# Editing an antibody Fv against a Geobacillus YozE family protein

The site on this Geobacillus YozE family protein poses a mixed chemical problem: helices carrying both arginines and hydrophobic side chains lie beside loops bearing histidine and acidic residues. An antibody Fv must accommodate charge, nonpolar surface and polar backbone within one footprint. All structures and outcomes here are computational predictions, and none has been measured in an assay.

Target sequence: MARSFYRYLLRFRHGCEEDPIVRFANGAYDDHSFPKGSADYEELSGYLEVHSDYLESMVLFDELWEQFLHEA

Starting Fv: VH: EVQLQQSGAELVKPGSSVKISCKTSGDSFTEYPINWVKQSHGKSLEWIGNIFTTFGITRYNQKFKGKATLTVDKSSSTAYIQLNSLTSEDSAVYYCARNDYVDDDGVPEDMAYWGQGTTLTVSS VL: DIVMTQSPASLSASVGDTVTITCRASEFIKNELTWYQQKQGGSPQLLVYAASNLADAVPSRFSGSGSGTQFSLKINRLQPEDFGTYYCQHDYRSTTAFGGGTKLEIK

The two are predicted to dock like this:
Amino acid sequence: MARSFYRYLLRFRHGCEEDPIVRFANGAYDDHSFPKGSADYEELSGYLEVHSDYLESMVLFDELWEQFLHEA
Amino acid sequence: EVQLQQSGAELVKPGSSVKISCKTSGDSFTEYPINWVKQSHGKSLEWIGNIFTTFGITRYNQKFKGKATLTVDKSSSTAYIQLNSLTSEDSAVYYCARNDYVDDDGVPEDMAYWGQGTTLTVSS
Amino acid sequence: DIVMTQSPASLSASVGDTVTITCRASEFIKNELTWYQQKQGGSPQLLVYAASNLADAVPSRFSGSGSGTQFSLKINRLQPEDFGTYYCQHDYRSTTAFGGGTKLEIK
């Protein structure tokens, strides 16, 4: 099973939607076009800059990306 | 194997507070939430809330807001529930439970790992 | 809030029987329905997730089905170890709730 940012992100779907991390996870889950298999920062950041009605800021994405990398 | 070990039974007086712990082991750190579930004797399960171990994101059942406070200590991989202003209605078994990994098809599981339960008895 | 209605509340059956228990959601929950089994004296255990996927080590005589608002758990060739209480649960969007439970007793 390949590690992907999408699968890491989906863990947060079970939180309170007042939290922007939770809204990001649920938005990505509902987004048919999300690059679900990607572990490439440039691909993901490029996609999110254009397609991210559900992402509060790119800073939020970068913070989650750093945590994804720290998960061994 | 993921395992959840809860603190022992509590016998407490009305009006006091109690803190129940749930230590996780057997896994690399993950971002799956720790849930808390109440089961009064002879009654159904009631979901209390959940908390994520890294970001401290919480979600509460409206019924338990003000009664329960969920916290986590990341360094010990331990989640806590604090129950305040205890009454006999709070006497129950309290479980912690953790969601599991997304399976090979990307389908997330719900509460796959459960603690053994902690019996709380509130008596005067 | 989404209410989960389980039926029946209790059920008596014999070893070898086939039984079906149901869970109805008051609102659409897609396939985000989970079944748990709780044997007397034990913690609940995950049985079925996402309506129809068996959790690890769950015997194939168990099957879950349904989507939307109507869901079922079927147990074929009931075994002595299957007696206990079954709970459904939704975790759809920002809320979650358990059903009231179905107690499966030996006849």

Numbering is sequential along each chain. Initially, heavy-chain CDR-H2 covers target F12, H14 and I21, while light-chain E32 forms a salt bridge with target R13. Each variant is made from the running best, initially the starting Fv, and compared with it.

## 1. Heavy-chain F52H + D105N

Heavy-chain F52H + D105N is predicted to weaken binding. In CDR-H2, F52 lies against target R11, F12 and H14, whereas D105 in CDR-H3 has no lasting contact. The variant cannot be placed reliably. A more polar ring may suit this patch less well, but the lost charge could also matter.

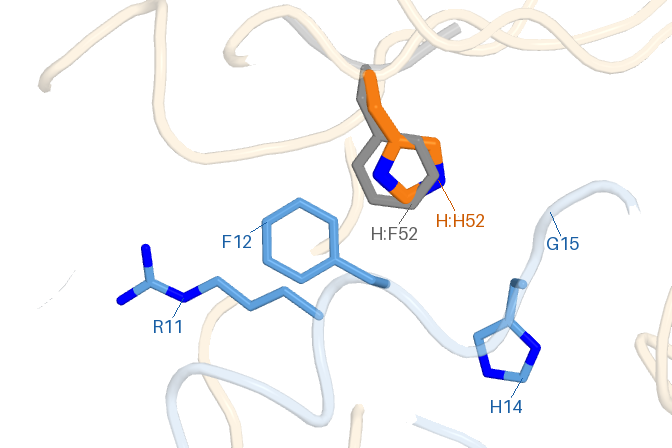
Heavy-chain F52H near target R11, F12 and H14, with the old side chain gray, the new one orange and target residues blue. The close-ups each come from a single predicted structure, whose polar contacts are dashed; a bond that most other predictions lack is treated as absent in the text.

## 2. Heavy-chain I57F + D104M

Predicted affinity decreases with heavy-chain I57F + D104M. The CDR-H2 isoleucine nestles among target F12, D19, I21 and V22, and the CDR-H3 aspartate grazes target R7. No dependable pose emerges; phenylalanine may crowd the first site, while methionine removes a negative charge near arginine.

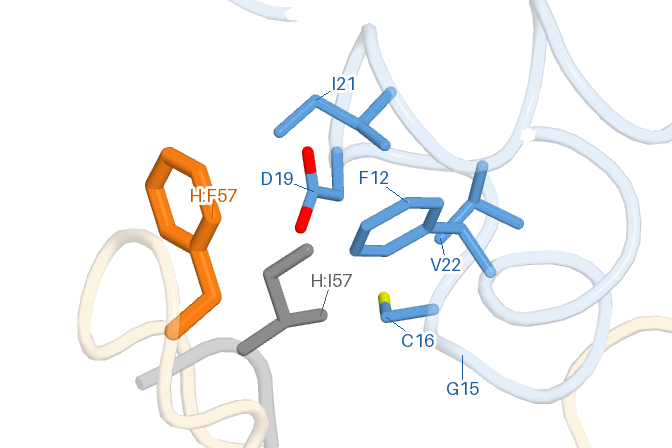
Heavy-chain I57F beside target F12, D19, I21 and V22.

## 3. Heavy-chain S28T + F52I

Heavy-chain S28T + F52I is predicted to be advantageous and becomes the running best. Position 28 in CDR-H1 makes no steady contact either way. I52 keeps target F12 and H14 but releases R11, which gains a hydrogen bond from the heavy-chain T30 backbone. Heavy-chain T54 settles against target F12, while E31, Y32 and I57 lose contacts. The smaller side chain plausibly lets the loops reseat, though neither edit is tested alone.

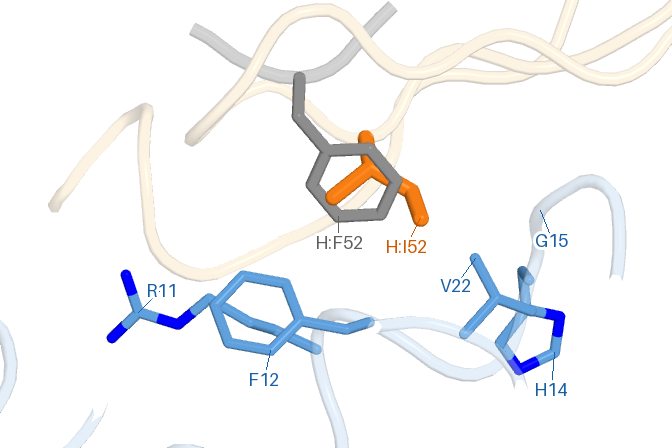
Heavy-chain F52I with target R11, F12 and H14.

## 4. Heavy-chain I57G + D104L + G106K

A large drop in predicted affinity follows heavy-chain I57G + D104L + G106K. Beforehand, I57 only brushes the target around D19, I21 and V22, G106 skims target L10, and D104 has no stable partner. The new pose is uncertain. Glycine removes nonpolar surface, and the other edits make CDR-H3 more positive near target arginines; either could contribute.

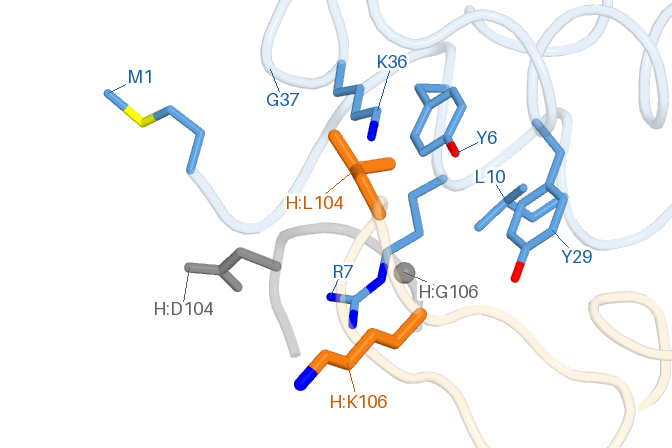
Heavy-chain D104L + G106K laid onto the earlier design's pose, near target R7, L10 and Y29.

## 5. Heavy-chain F55V + Y101V

Heavy-chain F55V + Y101V is expected to reduce affinity sharply. F55 in CDR-H2 spans target F12, I21, L64 and Q67, whereas Y101 in CDR-H3 makes only glancing contact with target R7, L10, R11 and H14. The variant has no reliable placement, but valine is probably too short to cover the largely hydrophobic patch under F55.

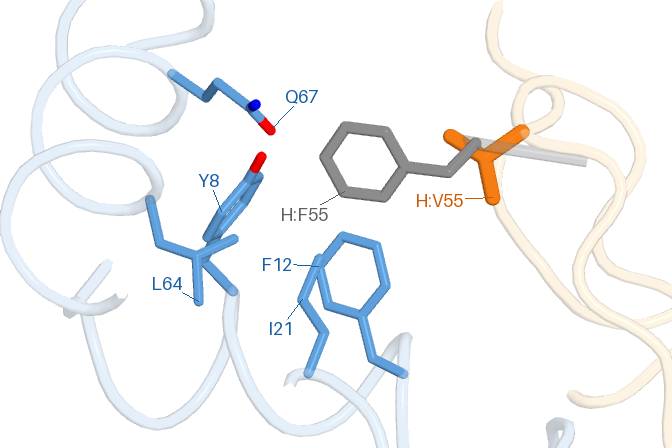
Heavy-chain F55V facing target F12, I21, L64 and Q67.

## 6. Heavy-chain T30S + E31T + Y101D

Predicted affinity increases with heavy-chain T30S + E31T + Y101D, and all three edits carry forward. D101 replaces a loosely engaged ring with salt bridges to target R7 and R11. In CDR-H1, position 31 trades contact with target R11 for a hydrogen bond to E71, an acid that glutamate would tend to repel. S30 loses the backbone hydrogen bond to target R11, but heavy-chain Y32 gains a bond to that arginine. Better charge matching is a likely explanation.

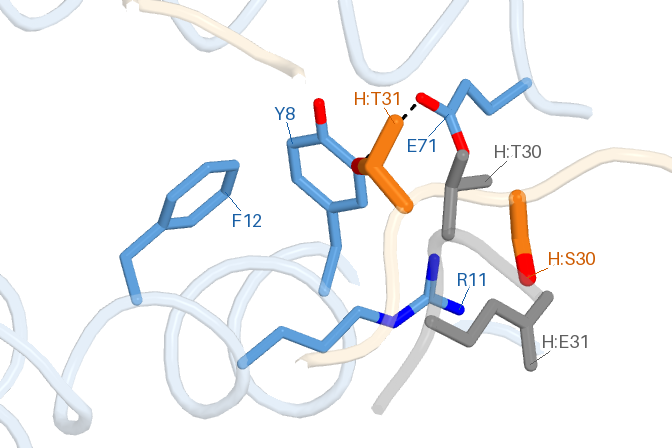
Heavy-chain E31T + T30S near target R11, F12 and E71.

## 7. Heavy-chain T31F + I52F

Heavy-chain T31F + I52F is predicted to be severely damaging. T31 supplies the hydrogen bond to target E71, and I52 rests on target F12 and H14. The resulting complex cannot be modelled with confidence. Phenylalanine lacks the threonine hydroxyl, and two added rings may overfill this part of the interface.

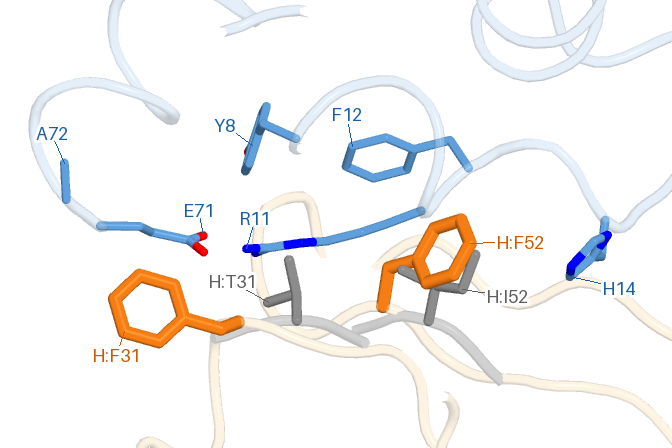
Heavy-chain T31F + I52F around target R11, F12, H14 and E71.

## 8. Heavy-chain F55N + I57L

With heavy-chain F55N + I57L, predicted binding weakens. N55 retains none of the ring's contacts with target F12, I21, L64 and Q67, and L57 exchanges target F12, I21 and V22 for D19. Heavy-chain S30 and D103 gain hydrogen bonds, to target E71 and R7 respectively, but these apparently cannot offset the lost hydrophobic coverage.

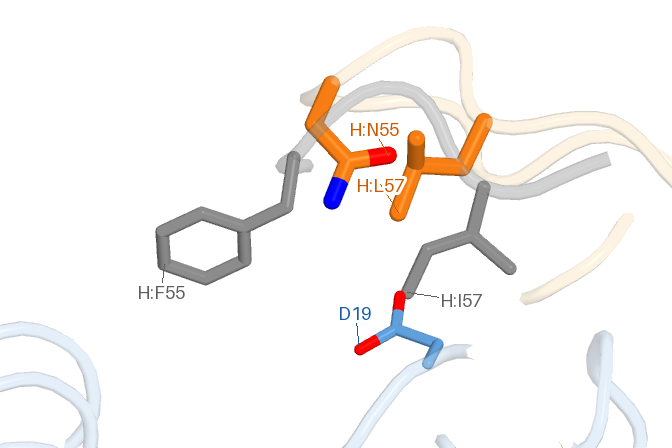
Heavy-chain F55N + I57L near target D19, with the old binder laid onto the new pose.

## 9. Heavy-chain Y32D + I57L

Heavy-chain Y32D + I57L is expected to reduce affinity. In CDR-H1, D32 replaces the tyrosine's hydrogen bond to target R11 with a salt bridge, while L57 keeps target F12 and I21 but loses V22. Since heavy-chain D101 already pairs with that arginine, another acid may add little, and leucine may fit less closely than isoleucine.

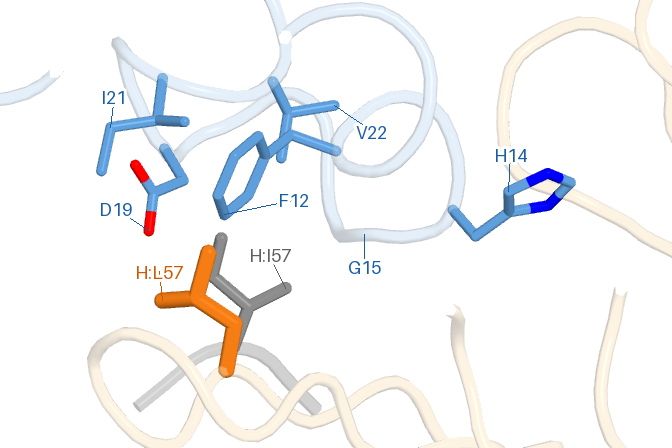
Heavy-chain I57L beside target F12, I21 and V22.

## 10. Heavy-chain F29Y + S30N

Heavy-chain F29Y + S30N is expected to enhance affinity and becomes the running best. The CDR-H1 phenylalanine has no persistent contact, whereas the tyrosine leans against target R11. N30, like the serine, only grazes target E71, and heavy-chain I57 gains contact with target D19. An aromatic ring can cover the long arginine side chain, which may account for the gain.

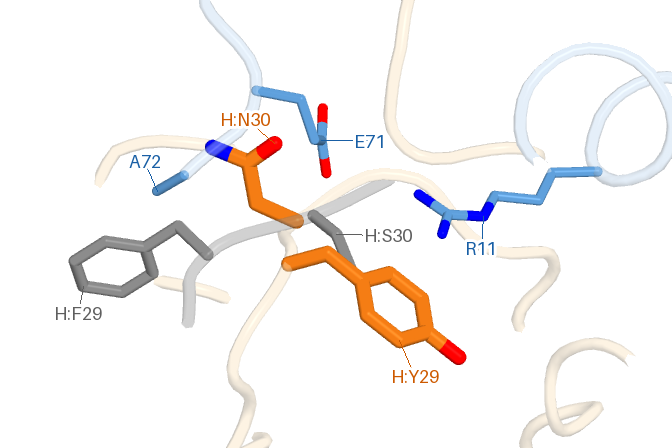
Heavy-chain S30N + F29Y with target R11 and E71.

## 11. Heavy-chain T31H + R59Q + light-chain S94Y

Predicted affinity falls steeply with heavy-chain T31H + R59Q + light-chain S94Y. H31 gives up threonine's hydrogen bonds to target E71 and its contacts with R11 and F12. In CDR-H2, Q59 leaves target H14 but bonds to the C16 backbone. Light-chain Y94 in CDR-L3 reaches target E17, V22 and N26, where serine merely brushed G15. Heavy-chain D101 also loses its salt bridge to target R7, so the added surface seems a poor exchange for established polar contacts.

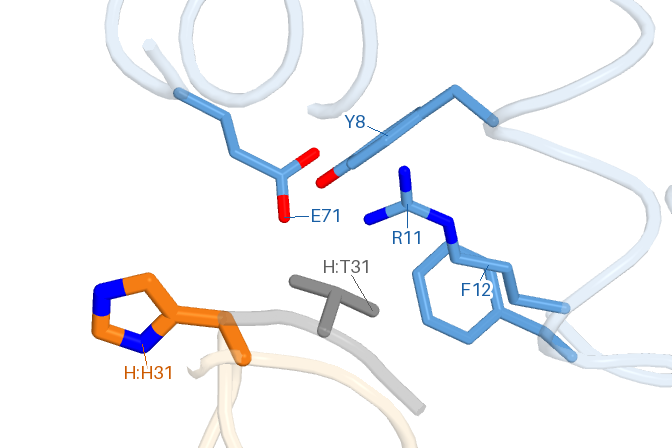
Heavy-chain T31H near target R11, F12 and E71.

## 12. Heavy-chain Y29L + P108Y

Heavy-chain Y29L + P108Y is predicted to weaken binding greatly. L29 loses target R11 and only skims E71. In CDR-H3, position 108 shifts from target Y29 to R11 and H14, and heavy-chain D104 gains a salt bridge with target R7. Losing the CDR-H1 ring may outweigh these gains, although this variant cannot separate the edits.

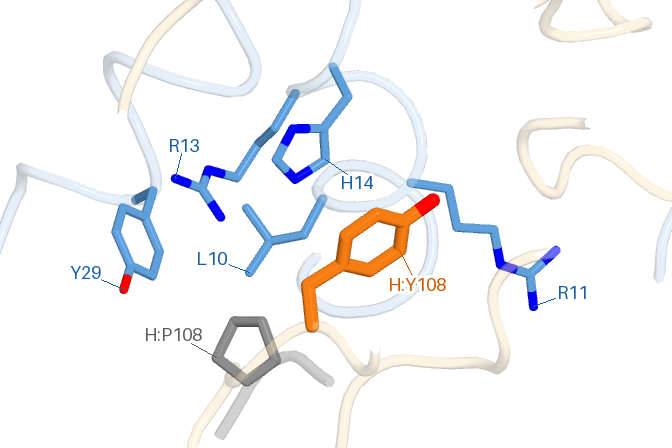
Heavy-chain P108Y among target R11, H14 and Y29.

## 13. Heavy-chain I52F + V102I

Heavy-chain I52F + V102I brings a large decrease in predicted affinity. F52 extends from target F12 to R11 and H14, and I102 in CDR-H3 adds contact with target L10 and a backbone hydrogen bond to R7. However, heavy-chain T31 loses its backbone bond to target E71, and heavy-chain T54 leaves target F12. As variants 3 and 7 also suggest, a ring at position 52 may displace its neighbours.

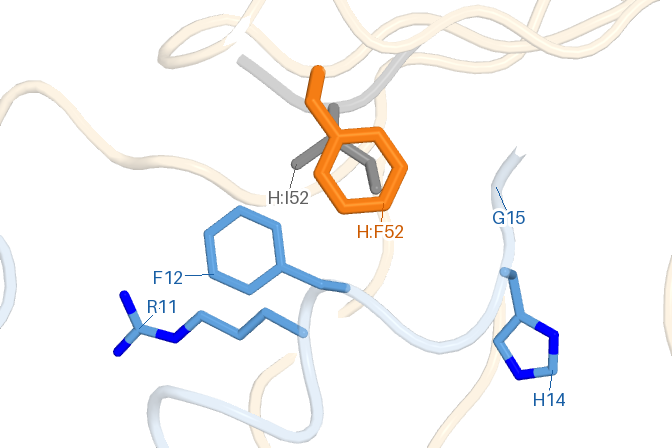
Heavy-chain I52F against target R11, F12 and H14.

## 14. Heavy-chain P108Y + light-chain T96A

Heavy-chain P108Y + light-chain T96A is predicted to strengthen binding, and both edits are kept. Replacing the proline that touches target Y29, Y108 lies against target R11 and H14 and hydrogen-bonds to the L10 and R11 backbone. Light-chain position 96 in CDR-L3 has no steady contact before or after. Heavy-chain D104 pairs with target R7 and heavy-chain T58 bonds to the target C16 backbone, while heavy-chain T31 loses a backbone bond. The contrast with variant 12 points to Y29L as the liability there, though T96A could contribute indirectly here.

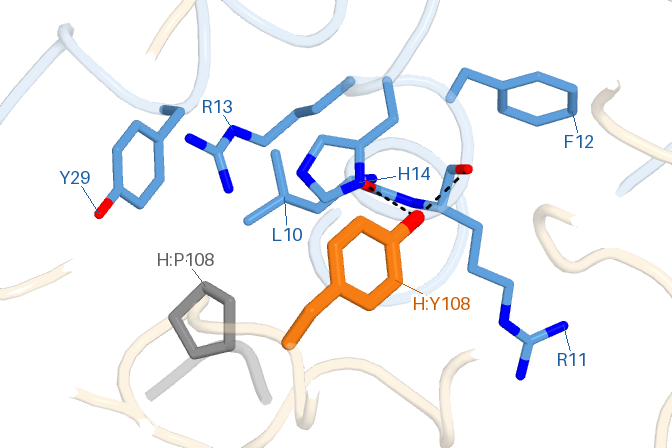
Heavy-chain P108Y with target L10, R11, H14 and Y29.

## 15. Heavy-chain T58L + light-chain R93H

Heavy-chain T58L + light-chain R93H is predicted to be damaging. Position 58 in CDR-H2 keeps its backbone-to-backbone bond with target C16, and neither residue at CDR-L3 position 93 engages the target steadily. Heavy-chain R59 even gains a bond to the target H14 backbone. The contacts do not explain this outcome.

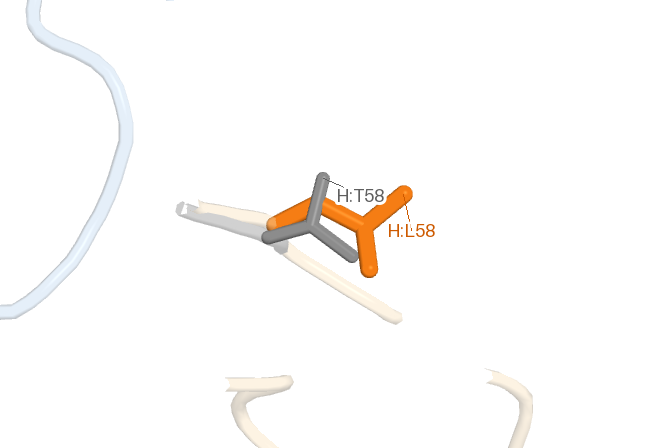
Heavy-chain T58L, with no target residue close enough to be drawn.

## 16. Heavy-chain V102L + V107I

Predicted affinity decreases with heavy-chain V102L + V107I, both in CDR-H3. L102 preserves valine's backbone bond to target R7 and its contact with L10, and also rests against R7. Position 107 remains without a steady partner. Heavy-chain D104 loses its salt bridge to target R7, suggesting that extra bulk disturbs the loop.

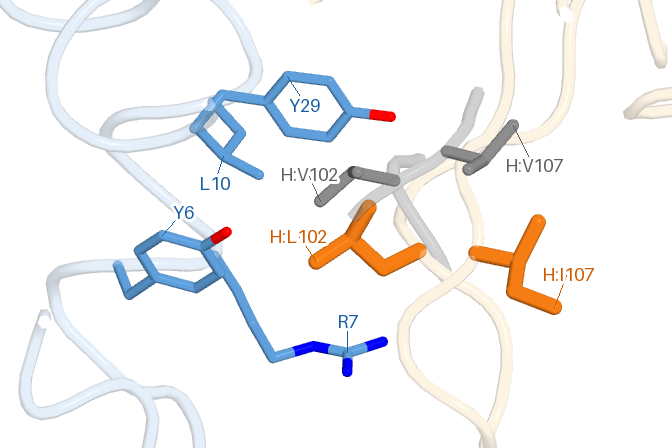
Heavy-chain V102L + V107I near target R7, L10 and Y29.

## What the target favors

Variant 14 is the overall best, with a confidently modelled interface and far higher predicted affinity than the starting Fv. It carries heavy-chain S28T + F29Y + T30N + E31T + F52I + Y101D + P108Y and light-chain T96A.

Final Fv: VH: EVQLQQSGAELVKPGSSVKISCKTSGDTYNTYPINWVKQSHGKSLEWIGNIITTFGITRYNQKFKGKATLTVDKSSSTAYIQLNSLTSEDSAVYYCARNDDVDDDGVYEDMAYWGQGTTLTVSS VL: DIVMTQSPASLSASVGDTVTITCRASEFIKNELTWYQQKQGGSPQLLVYAASNLADAVPSRFSGSGSGTQFSLKINRLQPEDFGTYYCQHDYRSTAAFGGGTKLEIK

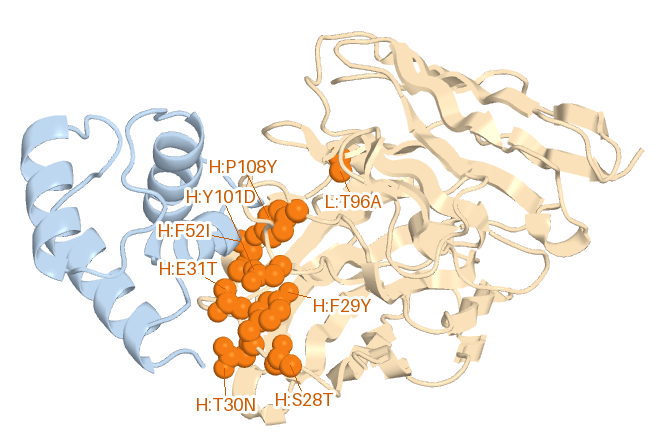
The final complex, with the target pale blue, the binder pale orange and side chains that differ from the start as orange spheres.

Because edits occur together, individual preferences remain inferences. Around target R7 and R11, the predictions favor acids at heavy-chain 101 and 104, with tyrosines at heavy-chain 29 and 108 covering R11. Target E71 suits a small hydroxyl side chain at heavy-chain 31 and also pairs with heavy-chain framework K74.

The hydrophobic patch at target F12 and I21 favors phenylalanine at heavy-chain 55, flanked by isoleucines at 52 and 57. The adjoining target loop takes polar partners: light-chain E32 for R13, light-chain D91 and heavy-chain N50 for H14, and the heavy-chain T58 backbone for C16.

The predictions disfavor rings at heavy-chain 31, 52 or 57, a smaller side chain at 55, and extra bulk at 102. Added contacts tend not to help when they cost existing hydrogen bonds, salt bridges or hydrophobic coverage.